# Tuning a nanobody against a DUF1330 domain-containing protein

The starting design is a nanobody that lies across a helical stretch and a neighbouring strand of its target, a DUF1330 domain-containing protein from Rhizorhabdus argentea. Every structure and outcome here comes from computer prediction, with nothing measured at the bench.

Target sequence: MSIYVVSVLDKQDPETYMEYSRRARLPLAEVGGEIVVSSDAPVFLEGGEEANRLVILRFNDEEAFDRWWNSETYQNAIPFRHRSAKTFFVAKVPGFEG

Starting nanobody: QVQLVESGGGLAKPGGSLRLSCVATGTILRILYMGWYRQAPGKDRELVAEINDGGNTFYADSVKGRFTISRDDAKNAVYLQMSDLKSEDTAVYYCNIFARVRRPRSSRFAEYWGQGTRVTVSS

In silico complex, binder last:
């Protein structure tokens, strides 16, 4: 069962946020994670008016998500996101089975 | 398959300028990040500059104000304009992209590297 991660953020310090992204993309690739959406200009049809970034990731299964989320590299990247952006949420969502 | 071809390296005098170019070829669907790394003799490879698909840039402290990174998505190209060159800038410069390419079974983002172009700054 695929796992999706949806992140909605207000990016406040773009340079520091790039450090987060740089640190985060390698462990994502290592587990076979896919970037489905990466947008600095989402249009919120309802709610979300203070946010300026939306990311959707896909993992093949919960084990791949767990390896990514719990990796030392990703965990060490999180403080860069926290310093550079207001995180409205990071949500883990199961996908449909085909 | 993806191939990155760097050009524009060479010999420069201190205070001079060079413009590095890197063109990515292949069945590229999207490039999120493009960048330049360098490796001087006896040293580790280090990030010089990076640009994302929204135009945000990062520069190493040692090159801020002297180097400018830019990208041309129509050509799948990234450039490094190097000005006020110093002997410390002598290195092999490597192009790097984080991109999704079309493949028969799966298309995922991955890192791709060029072969490098040599820059030598000496009097």
């Amino acid at each position: 069962m695929s796992i999706y991660v949806v992140s909605v953020l207000d990016k406040q310090d773009p340079e520091t946020y790039m450090e987060y992204s740089r640190r985060a993309r390698l462990p994502l690739a290592e587990v076979g994670g896919e970037i489905v959406v990466s947008s600095d200009a989402p249009v919120f049809l309802e709610g979300g008016e203070e946010a300026n970034r939306l990311v959707i990731l896909r993992f093949n299964d919960e084990e791949a998500f767990d390896r990514w989320w719990n990796s030392e590299t990703y965990q060490n990247a999180i403080p860069f996101r926290h310093r550079s952006a207001k995180t409205f949420f990071v949500a883990k969502v199961p996908g449909f089975e085909g | 398959q993806v191939q990155l071809v760097e050009s524009g390296g060479g010999l420069a005098k201190p205070g001079g300028s060079l413009r590095l170019s890197c063109v990515a070829t292949g069945t590229i669907l999207r490039i999120l990040y493009m960048g330049w790394y360098r490796q001087a003799p006896g040293k580790d490879r280090e990030l010089v500059a990076e640009i994302n698909d929204g135009g945000n840039t990062f520069y190493a402290d040692s090159v801020k104000g002297r180097f400018t990174i830019s990208r041309d998505d129509a050509k799948n190209a990234v450039y490094l304009q190097m000005s006020d060159l110093k002997s410390e800038d002598t290195a092999v410069y490597y192009c790097n992209i984080f991109a999704r390419v079309r493949r028969p079974r799966s298309s995922r983002f991955a890192e791709y590297w060029g072969q490098g172009t040599r820059v030598t700054v000496s009097s």

Residues are numbered sequentially along each chain, without an antibody numbering scheme. In the nanobody's CDR2 loop, Glu50, Asn56 and Phe58 face the target's helical stretch from Pro14 to Arg25. Framework residues Leu47 and Lys64 meet target Arg22 and Glu15, and Tyr33 in CDR1 meets target Ser21 and Arg25. Leu32 in CDR1 and Phe98 and Phe109 in CDR3 gather around the target's strand residue Ile35.

Each trial makes one mutation in the parent, the best design so far, and is compared with it.

## E50Y

What happens when Glu50 in CDR2 becomes tyrosine? Predicted affinity decreases sharply. The glutamate lies against target Met18 and forms salt bridges with Arg22 and Arg25, whereas the tyrosine variant cannot be placed on the target with confidence. A hydroxyl is probably a poor substitute for a negative charge between two arginines.

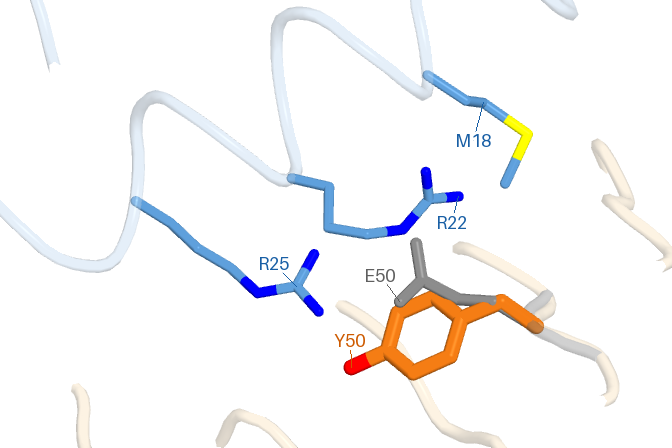
E50Y laid onto the parent's pose near target Met18, Arg22 and Arg25, with the old side chain gray, the new one orange and target residues blue. The close-ups each come from a single predicted structure, whose polar contacts are dashed; the text counts only contacts that most of the models share.

## F98Y

How does tyrosine compare with Phe98 in CDR3? The two score about level, so the parent stays. Either ring rests against target Arg25 and Ile35, and the added hydroxyl finds no evident partner. Nanobody Phe58 loses touch with target Arg22, at no apparent net cost.

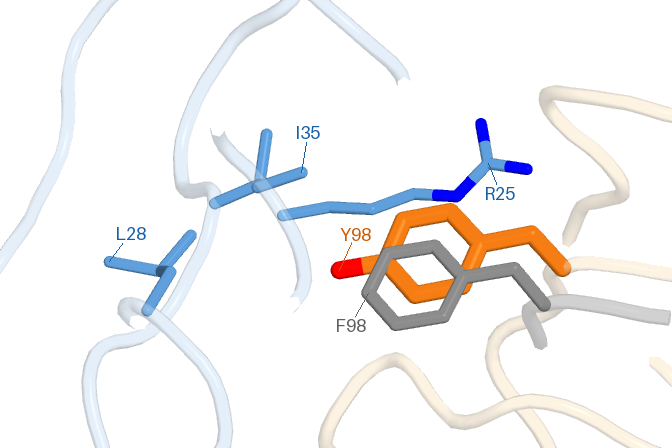
F98Y with target Arg25, Leu28 and Ile35.

## E50F

And if Glu50 becomes phenylalanine? The variant scores far below the parent. Like tyrosine, phenylalanine cannot form salt bridges with target Arg22 and Arg25, and no reliable binding arrangement emerges. Both mutations remove charge and add bulk together, so either effect could be responsible.

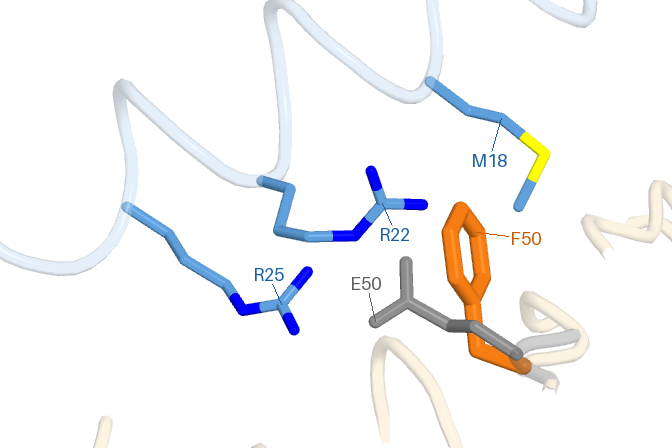
E50F laid onto the parent's pose, with target Met18, Arg22 and Arg25.

## N52M

What does methionine do in place of Asn52 in CDR2? Computed binding goes down steeply. The asparagine only grazes target Met18, yet replacing it leaves the modelled complex uncertain. So light a contact does not explain the loss; perhaps asparagine supports the loop's shape, or the longer side chain lacks room.

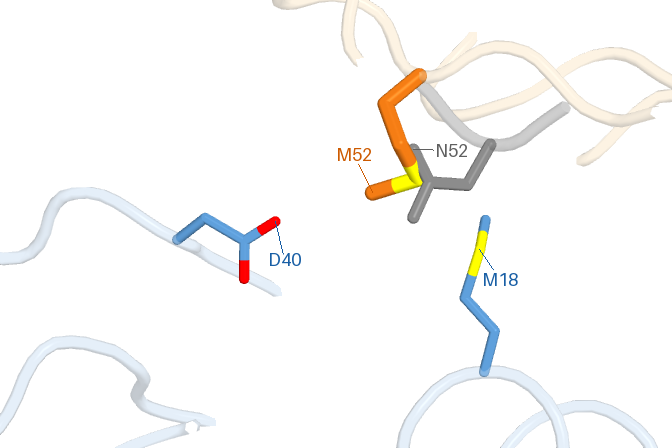
N52M with target Met18 and Asp40.

## F109W

What follows when Phe109 in CDR3 becomes tryptophan? Predicted affinity increases, and this variant becomes the parent. Phenylalanine rests on target Ile35. Tryptophan keeps that contact, extends over Glu34 and hydrogen-bonds to the Ile35 backbone. Its larger ring carries an NH donor that phenylalanine lacks, which plausibly suits an exposed strand.

Elsewhere, nanobody Phe98 gains contact with target Ala29 and nanobody Glu111 with target Leu26, while Phe58 comes away from target Arg22. Part of the benefit may come from this wider resettling.

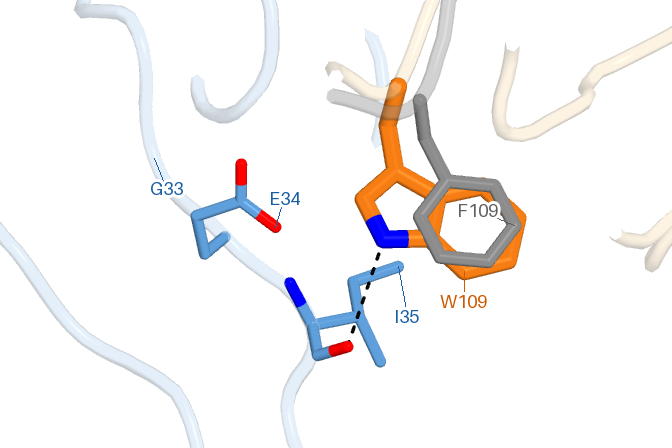
F109W with target Gly33, Glu34 and Ile35.

## E111D

What is the effect of shortening Glu111 in CDR3 to aspartate? The variant scores below the Trp109 parent. Glutamate lies against target Leu26, while aspartate gives this up and forms a salt bridge with Arg25. Nanobody Phe98 also loses target Ala29. The lost packing seems to outweigh the new charge pair, so an added salt bridge is no guarantee of progress.

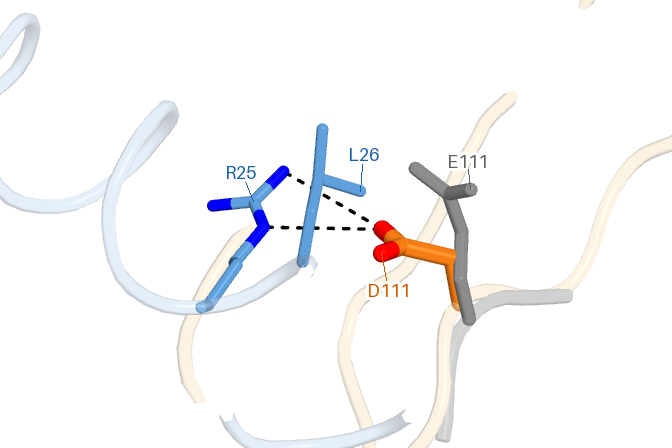
E111D with target Arg25 and Leu26.

## F58E

How does glutamate fare in place of Phe58 in CDR2? Computed binding goes down. In this parent the ring lies against target Glu15. Glutamate loses that contact and brings a negative charge close to target Glu19, where repulsion is likely. Nanobody Glu50 also loses its salt bridge with target Arg22, and Phe98 its contact with target Ile35.

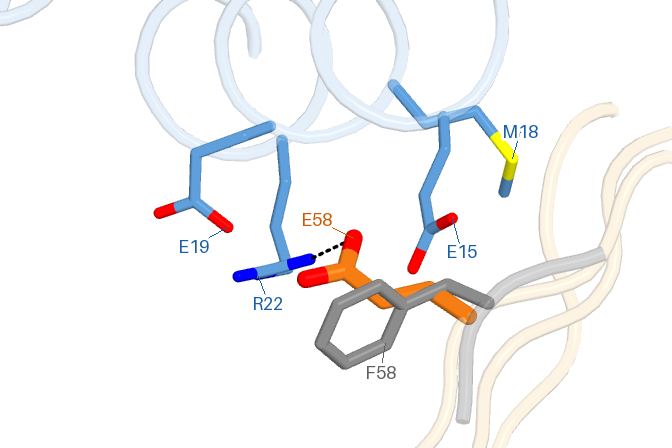
F58E with target Glu15, Met18, Glu19 and Arg22.

## F98N

What happens with asparagine at position 98 of CDR3? Predicted affinity decreases greatly. Phe98 spans target Arg25, Ala29 and Ile35, linking the helical stretch to the strand, and with asparagine the nanobody finds no dependable placement. A small polar amide probably cannot cover the surface that phenylalanine and tyrosine both fill.

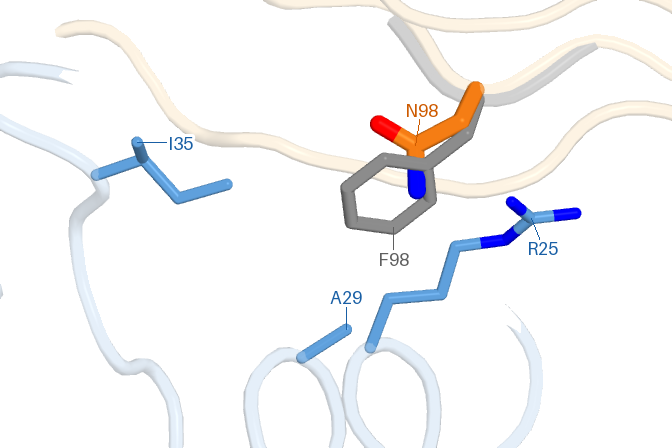
F98N laid onto the parent's pose, with target Arg25, Ala29 and Ile35.

## F58I

What about isoleucine at position 58 of CDR2? It scores below the parent. Isoleucine keeps the phenylalanine's contact with target Glu15 and also reaches Met18, but the salt bridge between nanobody Glu50 and target Arg22 disappears. Both replacements of Phe58 lose this bridge, which suggests that the ring helps hold the neighbouring charge pair in place.

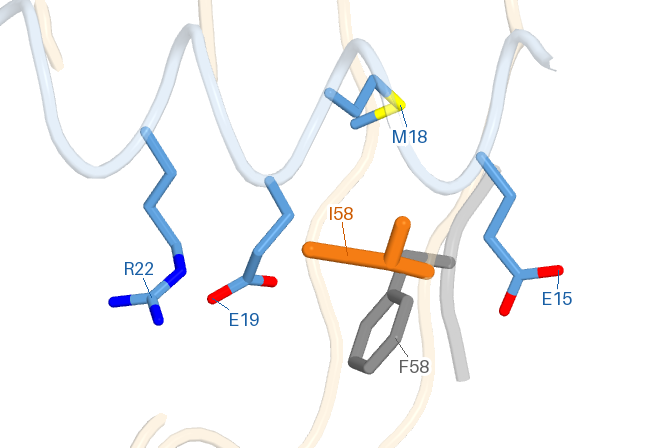
F58I with target Glu15, Met18, Glu19 and Arg22.

## N56P

Where does changing Asn56 in CDR2 to proline lead? Computed binding goes down a long way. In this parent, asparagine only brushes target Lys11, Pro14, Met18 and Asp40, and the proline variant has no well-defined position on the target. Proline restricts the backbone and removes its NH, so a distorted loop is a likelier cause than the loss of these faint contacts.

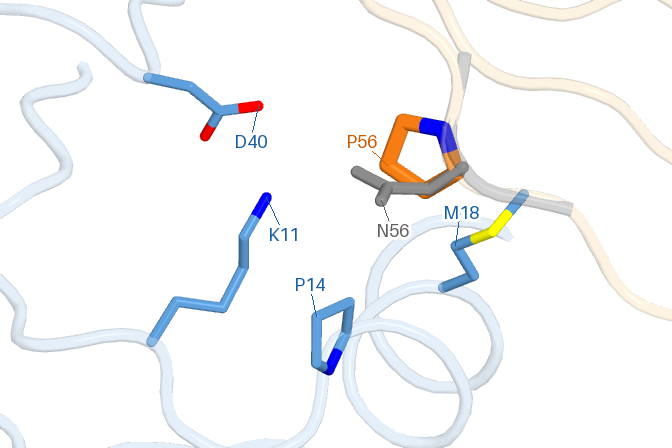
N56P laid onto the parent's pose, with target Lys11, Pro14, Met18 and Asp40.

## Y59K

What comes of swapping Tyr59 in CDR2 for lysine? Predicted affinity is essentially unchanged, and the parent is kept. Both side chains make only glancing contact with target Glu15. Lysine could in principle pair with that glutamate, but no salt bridge appears, presumably because the position is too peripheral.

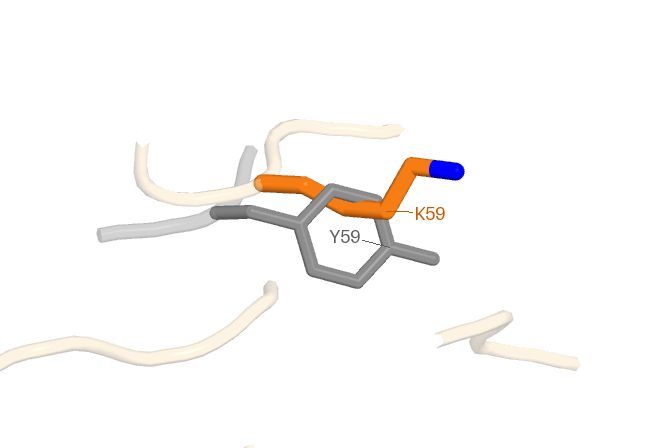
Close-up of Y59K, with no target residue near enough to be drawn.

## G54Q

What does glutamine do in place of Gly54 in CDR2? The variant scores above the parent and replaces it, carrying Trp109 along. Glycine has no lasting contact with the target. Glutamine settles against the target's loop residue Asp40 and hydrogen-bonds to its backbone. A long, neutral amide appears well suited to reaching this loop, and the design improves even though nanobody Phe98 loses target Ile35.

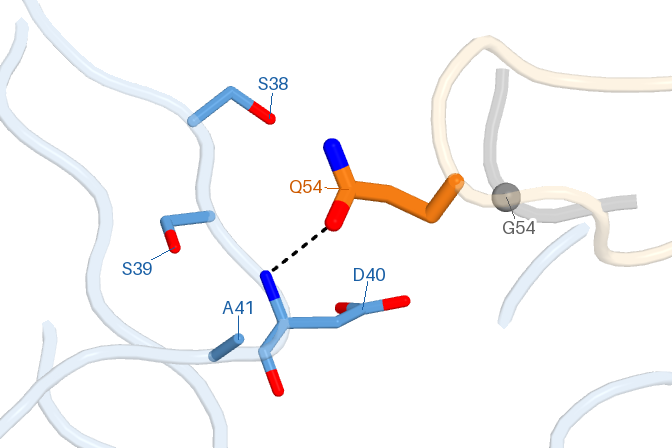
G54Q with target Ser38, Ser39, Asp40 and Ala41.

## E111Q

How does glutamine compare with Glu111 in CDR3? Computed binding holds about steady, so glutamate stays. Both side chains rest against target Leu26, although nanobody Tyr33 loses its packing against target Ser21. Glutamine keeps the length and drops the charge, while aspartate does the reverse and scores lower. Together they suggest that reach matters more than charge here.

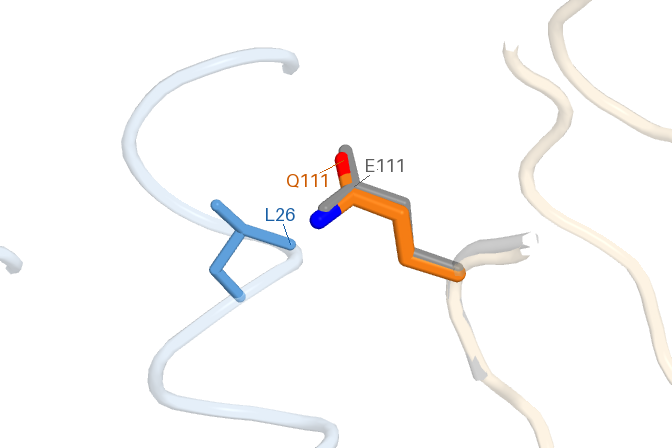
E111Q with target Leu26.

## F98L

What happens when Phe98 in CDR3 becomes leucine? The variant scores far below the parent. The ring now lies on target Arg25 and Ala29, and without it the predicted docking becomes unreliable. Leucine is hydrophobic, so that property alone seems insufficient. With tyrosine tolerated and asparagine not, the position appears to need a broad, flat aromatic face.

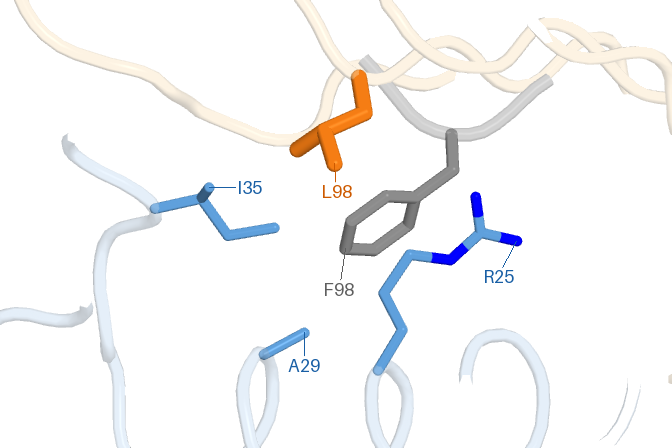
F98L with target Arg25, Ala29 and Ile35.

## Q54K

And if Gln54 in CDR2 becomes lysine? Predicted affinity decreases drastically. Glutamine lies against target Asp40 and bonds to its backbone, whereas lysine yields no trustworthy complex, despite offering the opposite charge to that aspartate. Losing the bond cannot be the whole explanation, since glycine lacks it too. Lysine may be too long, or its charge may be repelled by the target's nearby Arg53.

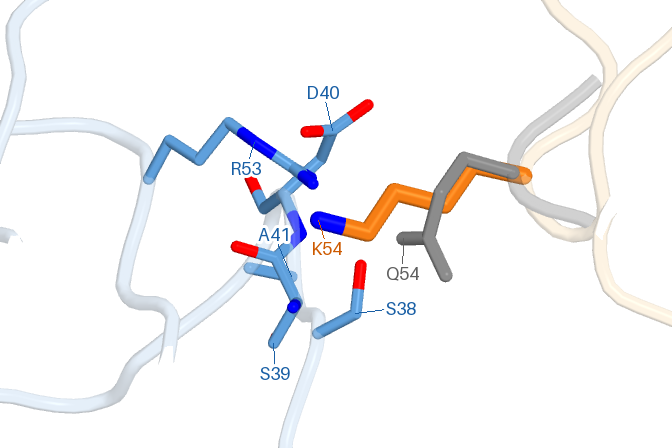
Q54K laid onto the parent's pose, with target Ser38, Ser39, Asp40, Ala41 and Arg53.

## Y33D

What follows when Tyr33 in CDR1 becomes aspartate? Computed binding goes up, and the mutation is kept. Tyrosine hydrogen-bonds to target Ser21 and lies against both Ser21 and Arg25. Aspartate lets go of Ser21 but stays against Arg25 and adds a salt bridge to it.

Nanobody Glu50 also gains packing against target Arg22, and Gln54 against target Ser39. A second acid probably complements the arginine pair, and here the salt bridge comes with gains in packing elsewhere, unlike the one made by E111D.

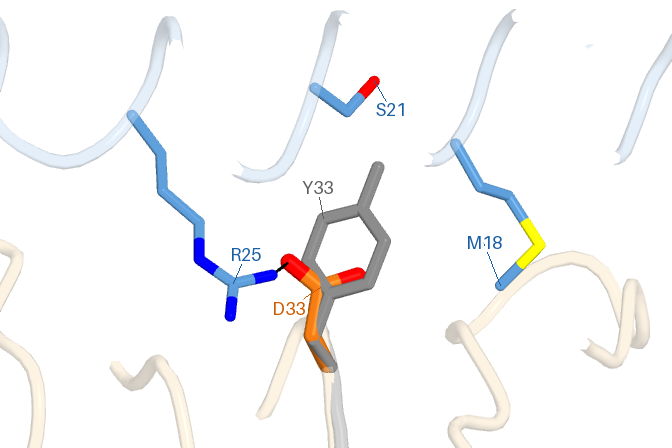
Y33D with target Met18, Ser21 and Arg25.

## The resulting design

The best design overall combines F109W, G54Q and Y33D. It scores far above the starting nanobody, and its interface is predicted with confidence.

Final nanobody: QVQLVESGGGLAKPGGSLRLSCVATGTILRILDMGWYRQAPGKDRELVAEINDQGNTFYADSVKGRFTISRDDAKNAVYLQMSDLKSEDTAVYYCNIFARVRRPRSSRWAEYWGQGTRVTVSS

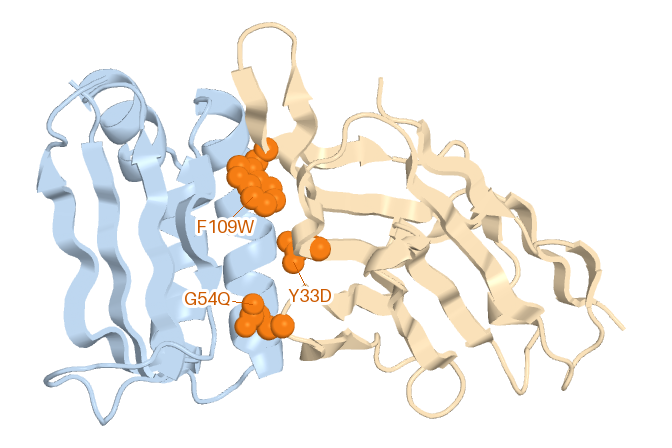
The whole final complex, with the target pale blue, the nanobody pale orange and the side chains that differ from the start shown as orange spheres.

## What this target wants from a binder

At the centre, the predictions favor acidic side chains facing the target's arginines: nanobody Glu50 pairs with Arg22 and Arg25, and Asp33 with Arg25. Around them they favor aromatic rings, with phenylalanine or tyrosine at position 98 over target Arg25 and Ala29, phenylalanine at 58 by Met18, and tryptophan at 109 along Glu34 and Ile35.

Toward the edges, they favor a neutral glutamine at nanobody position 54, which in the final model bonds to the backbone of target Ser38 and Asp40, and a glutamate or glutamine at 111 long enough to reach Leu26. That model also has salt bridges from nanobody Lys64 to target Glu15 and from Arg100 to target Glu34, though no trial tests them. Position 59 accepts tyrosine or lysine.

The predictions argue against aromatic rings at nanobody position 50, non-aromatic replacements at 58 or 98, aspartate at 111 and lysine at 54. They also favor keeping Asn52 and Asn56 over methionine and proline, a reminder that a residue with only faint target contacts may still be costly to replace.